A minibinder against a resolvase catalytic domain, mutation by mutation

The binder covers a broad surface on the resolvase/invertase-type recombinase catalytic domain-containing protein from Chloroflexi bacterium ADurb.Bin360. That surface is an exposed strand with helices and loops on either side. Every structure and binding outcome here comes from computer prediction, and none from an assay.

Target sequence: MDELNLTGKRIAFYTRSRDLEPDFGRAMQEDGCADFVTRHGGSITQRFADVKVSGEYPHAFPGLTALEQACIAGEVDYIVVYSSDRIMRNRAQWSHLHAILDTGVEILFATENLVLQRSPETA

Starting design, an 80-residue minibinder: MSEEELEDFYVDVKTLDGESQRYALSDGIYLAAQRLFFEANGLPMPDDPDERTEAISRKYRREMAKMSVRERLRRRKNAQ

The binder's first strand pairs with the target around Val115 to Ser119. Its second helix lies against target Met88 and Arg89, and its third runs past target Phe24, Tyr82 and Thr111. Each variant carries one binder mutation and is compared with the working design, the best one up to that point.

1. Which binds more strongly, the working design or the variant that changes arginine 22 to isoleucine in the second strand? Result: The working design is predicted to bind more strongly, and it stays. Arg22 rests on target Ser119 and hydrogen-bonds to it, whereas the shorter, nonpolar isoleucine only grazes it. A backbone hydrogen bond from binder Val11 to the same serine also goes, suggesting that this end of the strand needs polar support.

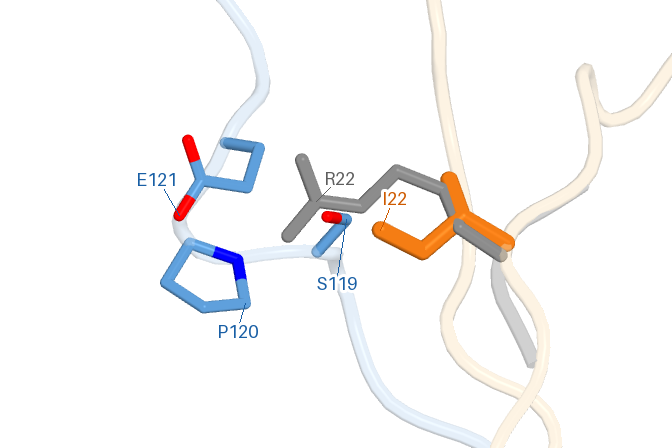
Arginine 22 to isoleucine near target Ser119, Pro120 and Glu121, with the old side chain gray, the new one orange and target residues blue. These views use one predicted model apiece and draw its polar contacts as dashes; the text counts only contacts that most of the models share.

2. Does changing isoleucine 56 to histidine in the third helix compromise binding? Result: Yes, predicted binding suffers, so isoleucine stays. Ile56 packs against target Thr111 and Glu112, but histidine keeps only Glu112. Binder Tyr60, a turn away, also loses its hold on target Arg39 and Ala110. A flat, polar ring probably fits this loop less snugly than a branched hydrocarbon.

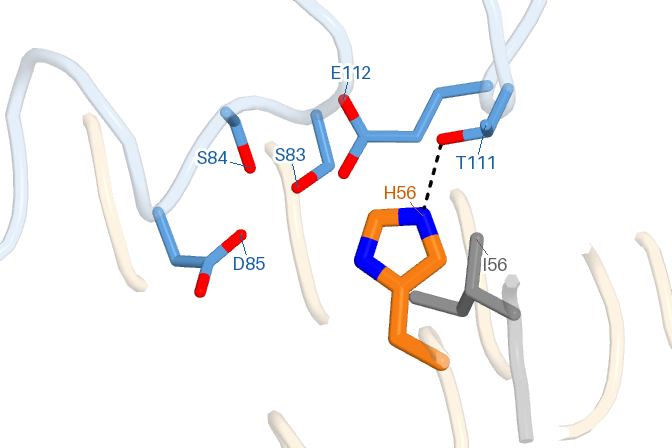
Isoleucine 56 to histidine, with target Ser84, Asp85, Thr111 and Glu112.

3. Is affinity gained or lost by changing phenylalanine 9 to histidine, in the loop before the first strand? Result: The variant is predicted to lose affinity and is set aside. Phe9 nestles among target His98, Leu101, Asp102 and Arg118. Histidine adds a hydrogen bond to His98 but lets go of the others. That bond apparently cannot replace the broad packing of a larger, nonpolar ring.

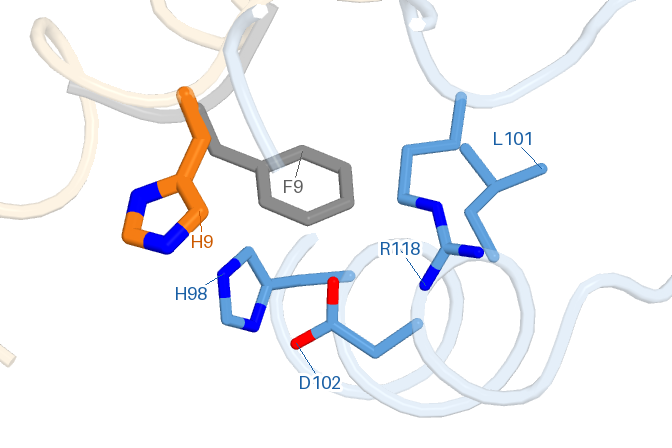
Phenylalanine 9 to histidine, with target His98, Leu101, Asp102 and Arg118.

4. Is tyrosine 60 to valine, in the third helix, favourable or unfavourable for binding? Result: Unfavourable in the prediction, so tyrosine remains. Tyr60 packs against target Gly32, Tyr82, Ala110 and Thr111, and hydrogen-bonds to Arg39 and the Gly32 backbone. Valine keeps Tyr82 and Thr111 and picks up target Phe24, but probably lacks the reach to fill the site, and it has no hydroxyl for those bonds.

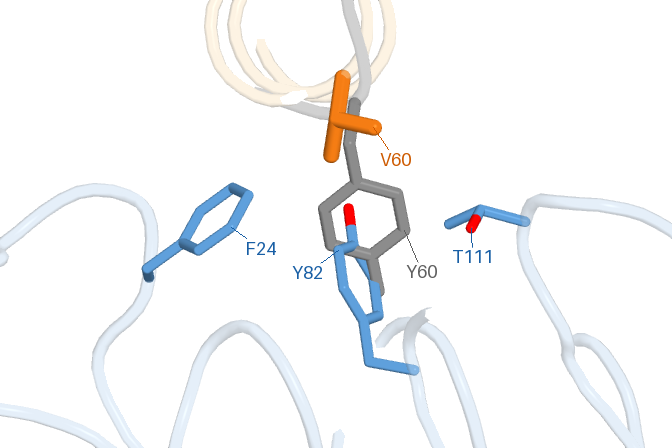
Tyrosine 60 to valine, with target Phe24, Tyr82 and Thr111 and the old binder laid onto the new pose.

5. Would changing tyrosine 60 to lysine hurt how the binder sticks? Result: Yes, it is predicted to hurt badly, and the variant is dropped. Of tyrosine's partners, lysine keeps only target Tyr82. It forms a hydrogen bond to target Ser83 and a salt bridge with Asp85, but comes close to the like charge of Arg86. Lost packing and that repulsion plausibly outweigh the new bonds.

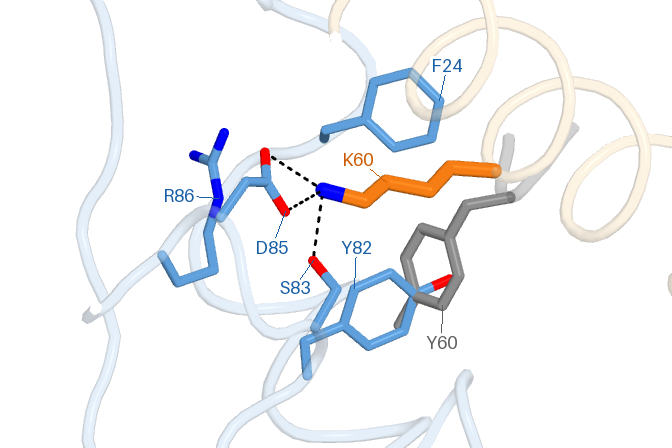
Tyrosine 60 to lysine, with target Phe24, Tyr82, Ser83, Asp85 and Arg86 and the old binder laid onto the new pose.

6. How does valine 13 to methionine, in the first strand, rank against the working design? Result: The variant is predicted to bind more strongly and becomes the working design. Valine touches target Leu114, while the longer, flexible methionine reaches Leu116 too. Binder Lys14 also gains a hydrogen bond to target Gln117. Fuller coverage of the strand's hydrophobic face is the likely benefit.

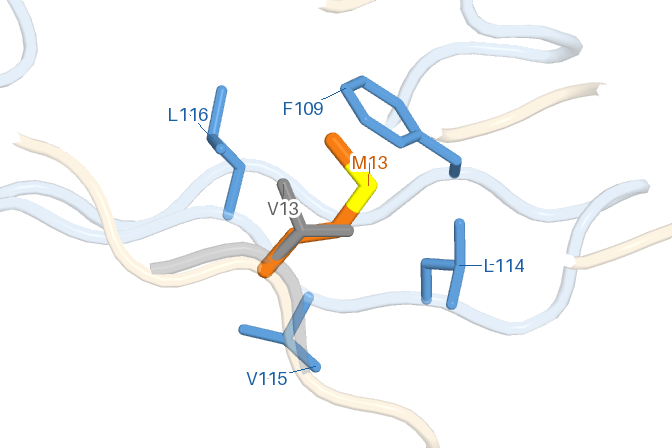
Valine 13 to methionine, with target Phe109, Leu114, Val115 and Leu116.

7. Is binding compromised by changing alanine 33 to methionine in the second helix? Result: Yes, the model expects weaker binding, so alanine stays. Ala33 only brushes the target, whereas methionine presses against target Ser84, Met88, Phe109, Leu114 and Leu116. However, binder Tyr10 and Arg22 lose hydrogen bonds to target Ser119, and binder Val11 leaves Leu116. The added bulk may be levering the paired strands apart.

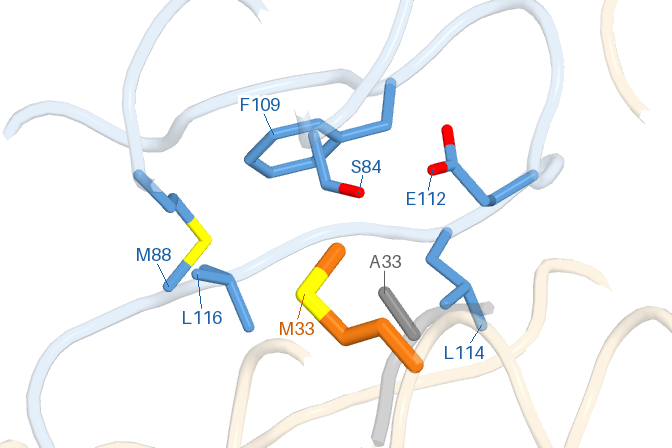
Alanine 33 to methionine, with target Ser84, Met88, Phe109, Glu112, Leu114 and Leu116.

8. Does tyrosine 10 to tryptophan, in the first strand, gain or lose affinity? Result: Neither; predicted affinity is about the same, and tyrosine is kept. Both residues hydrogen-bond to target Ser119 through their backbone, which probably explains why exchanging the ring matters so little.

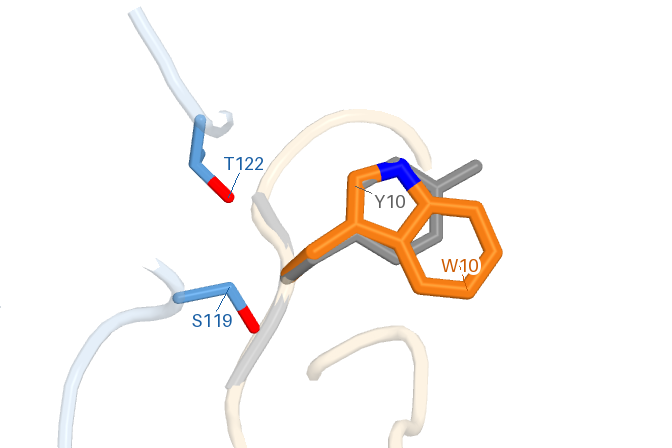
Tyrosine 10 to tryptophan, with target Ser119 and Thr122.

9. Is arginine 61 to tyrosine, in the third helix, favourable or unfavourable? Result: Strongly unfavourable for predicted binding, so arginine stays. Both side chains lie against target Met28, and the contacts do not explain the drop. The lost positive charge might matter, with acidic target Asp23 nearby.

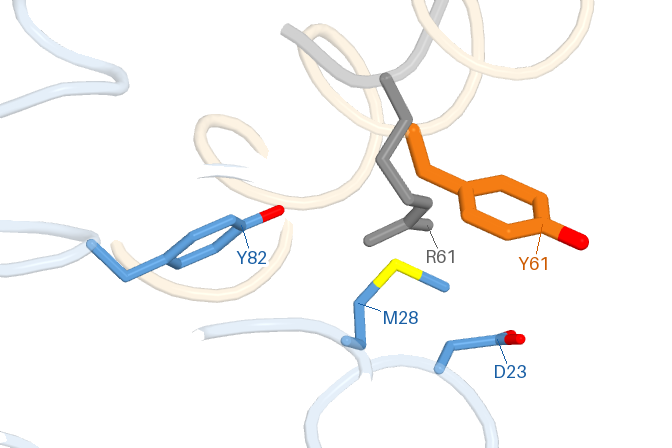
Arginine 61 to tyrosine, with target Asp23, Met28 and Tyr82.

10. Would changing lysine 14 to arginine in the first strand hurt binding? Result: No real effect is predicted, and lysine is retained. Both residues pair with the backbone of target Val115 and hydrogen-bond to Gln117. Arginine shifts its packing from Gln117 to Val115 and adds a salt bridge with target Glu106. Such bridges often bring little when exposed to water, which may apply here.

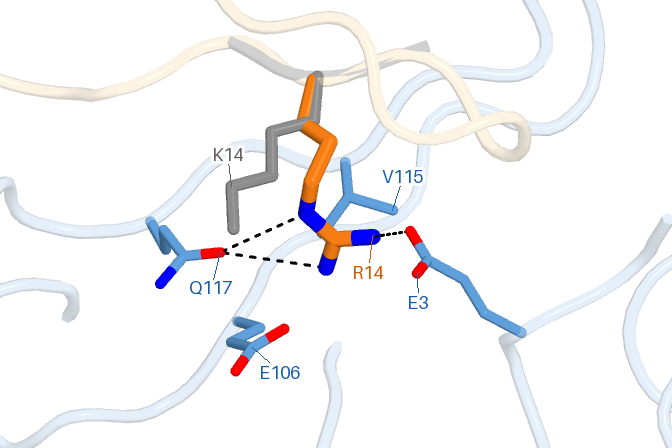
Lysine 14 to arginine, with target Glu3, Glu106, Val115 and Gln117.

11. Which binds more strongly, the working design or the variant that changes aspartate 50 to glutamine in the third helix? Result: Neither; they look equivalent in the prediction, and aspartate stays. Asp50 forms a salt bridge with target Arg89, while neutral glutamine merely skims Arg89 and target Glu21. The bridge seems to be worth little overall, perhaps because it also puts a negative charge near Glu21.

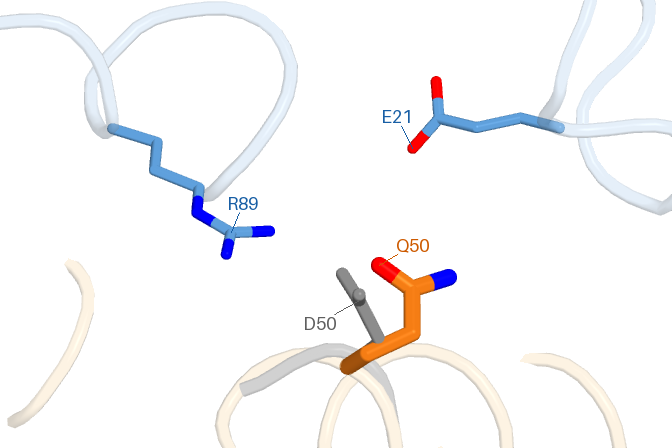
Aspartate 50 to glutamine, with target Glu21 and Arg89.

12. Does tyrosine 60 to alanine compromise binding? Result: Yes, predicted binding falls sharply, and the variant is discarded. Of the ring's contacts, alanine's methyl group keeps only target Thr111, and binder Thr53 loses its hold on target Asp85. Emptying this site probably leaves the third helix poorly seated.

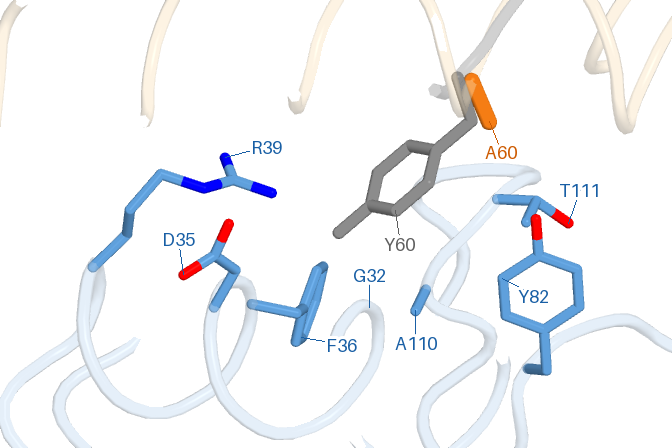
Tyrosine 60 to alanine, with target Gly32, Asp35, Phe36, Arg39, Tyr82, Ala110 and Thr111.

13. Is affinity gained or lost by changing aspartate 17 to valine, in the loop after the first strand? Result: A large loss is predicted, with no reliable placement of the variant on the target, so aspartate stays. Asp17 has only a glancing contact with target Met1, which cannot explain this. Aspartate often stabilises tight turns that branched valine fits poorly, so the binder's own shape may be at stake.

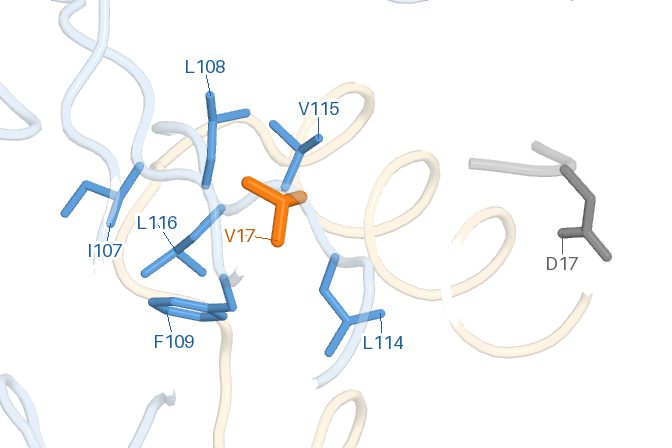
Aspartate 17 to valine, with the variant laid onto the earlier design's pose beside target Phe109, Leu114, Val115 and Leu116.

14. Is tyrosine 60 to leucine favourable or unfavourable? Result: Very unfavourable by prediction, and tyrosine is kept. Leucine holds only target Tyr82, and the binder shifts on the target. Binder Tyr30, Asp50 and Thr53 lose contacts with target Ser84, Arg89 and Asp85, respectively. Hydrophobic bulk alone does not appear to replace the ring.

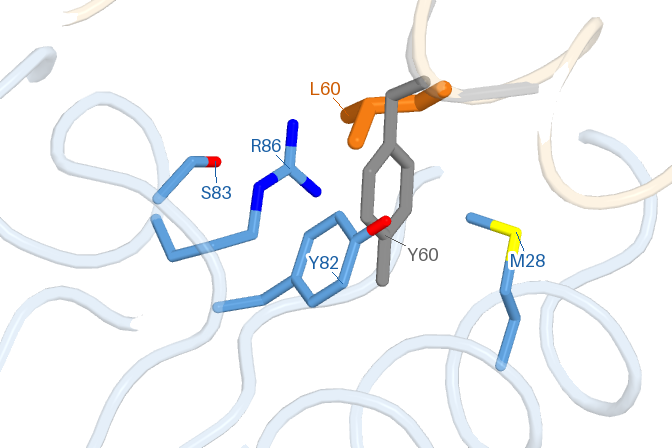
Tyrosine 60 to leucine, with target Met28, Tyr82, Ser83 and Arg86 and the old binder laid onto the new pose.

15. Would tyrosine 60 to histidine hurt how the binder sticks? Result: Yes, weaker binding is predicted, and the working design stands. Histidine packs against target Tyr82 and Thr111 and hydrogen-bonds to Tyr82, but misses Gly32, Arg39 and Ala110. Like valine, it keeps both Tyr82 and Thr111 and costs less than lysine, alanine or leucine, which each lose one. Spanning that pair may limit the damage.

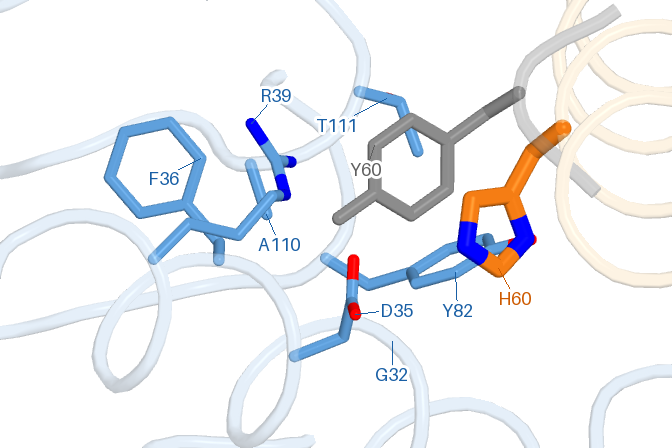
Tyrosine 60 to histidine, with target Gly32, Asp35, Phe36, Arg39, Tyr82, Ala110 and Thr111.

16. How does serine 57 to leucine, in the third helix, rank against the working design? Result: The variant appears stronger in the prediction and becomes the working design, carrying Met13 with it. Serine touches and hydrogen-bonds to target Tyr82. Leucine gives up that bond but packs against target Asp23, Phe24, Tyr82 and Thr111, probably filling a partly aromatic hollow. Elsewhere, binder Tyr30 replaces Thr53 in hydrogen-bonding to target Asp85, and binder Ile29 trades target Leu116 for Trp94.

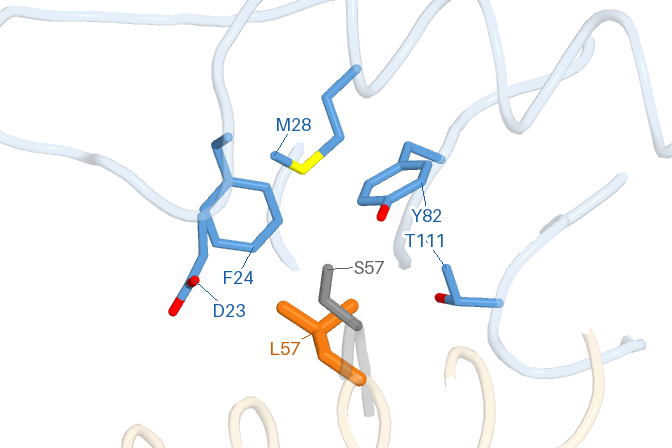
Serine 57 to leucine, with target Asp23, Phe24, Met28, Tyr82 and Thr111.

17. Is binding compromised by changing isoleucine 29 to serine in the second helix? Result: Yes, it is predicted to weaken, so isoleucine remains. Ile29 lies against target Met88 and Trp94, and serine keeps only Trp94. Binder Tyr30 and Asp50 also lose their bonds to target Asp85 and Arg89. A small polar side chain seems a poor match for this hydrophobic patch.

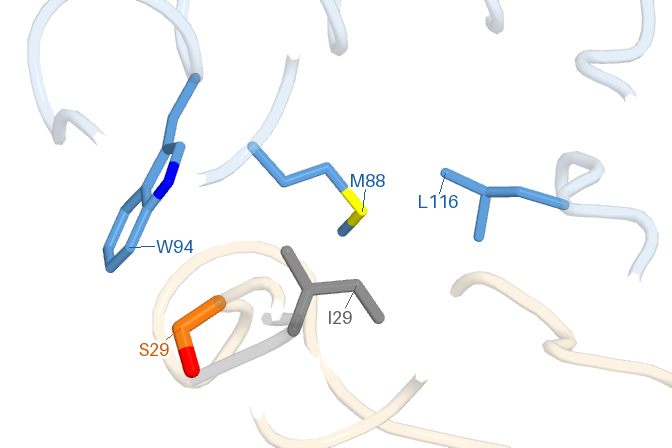
Isoleucine 29 to serine, with target Met88, Trp94 and Leu116.

18. With Leu57 now in the binder, does lysine 14 to arginine gain or lose affinity? Result: Neither; predicted affinity is roughly conserved, and lysine stays. Arginine again bridges to target Glu106 while preserving the hydrogen bonds to Val115 and Gln117. Those shared bonds seem to count for more than the choice of basic side chain.

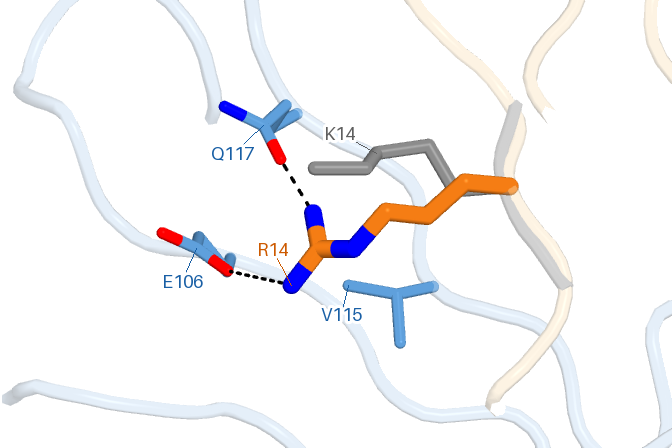
Lysine 14 to arginine, with target Glu106, Val115 and Gln117.

The best design overall combines valine 13 to methionine with serine 57 to leucine. It is predicted to bind far better than the starting design, and its interface is modelled with confidence.

Final design: MSEEELEDFYVDMKTLDGESQRYALSDGIYLAAQRLFFEANGLPMPDDPDERTEAILRKYRREMAKMSVRERLRRRKNAQ

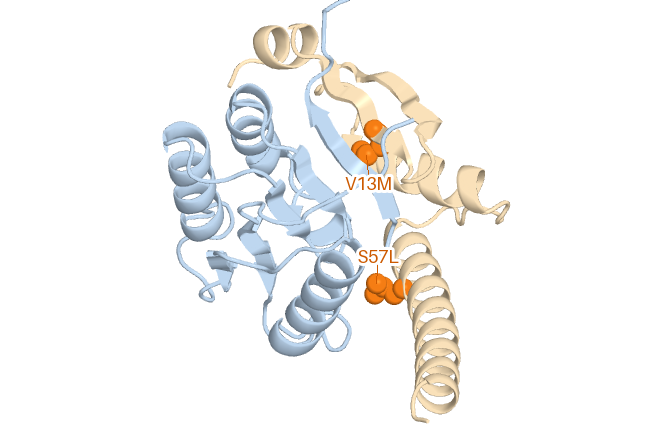
The whole final complex, with the target pale blue, the binder pale orange and the side chains that differ from the start as orange spheres.

What does this target want from a binder? The predictions favour a strand paired with target Asn113 to Ser119, with methionine at binder position 13 covering target Leu114 and Leu116, and arginine at 22 bonding to Ser119. Beside it, they favour phenylalanine at 9 against target His98 and Leu101, and hydrophobic isoleucine at 29 against target Met88 and Trp94.

On the third helix, they favour isoleucine at 56, leucine at 57 and tyrosine at 60, gathered around target Phe24, Tyr82 and Thr111. Tyr60 outranks every replacement tried, although in the final model it keeps only its packing against Tyr82 and Thr111. Binder Arg61, which ends in a salt bridge with target Asp23, and binder Asp17 are also best kept, though the reasons are less certain.

Binder positions 10, 14 and 50 tolerate the similar residues tried, with no clear predicted gain. The predictions argue against adding bulk at 33, exchanging broad packing at 9, 29, 56 or 60 for smaller or more polar side chains, and assuming that an extra salt bridge will strengthen binding.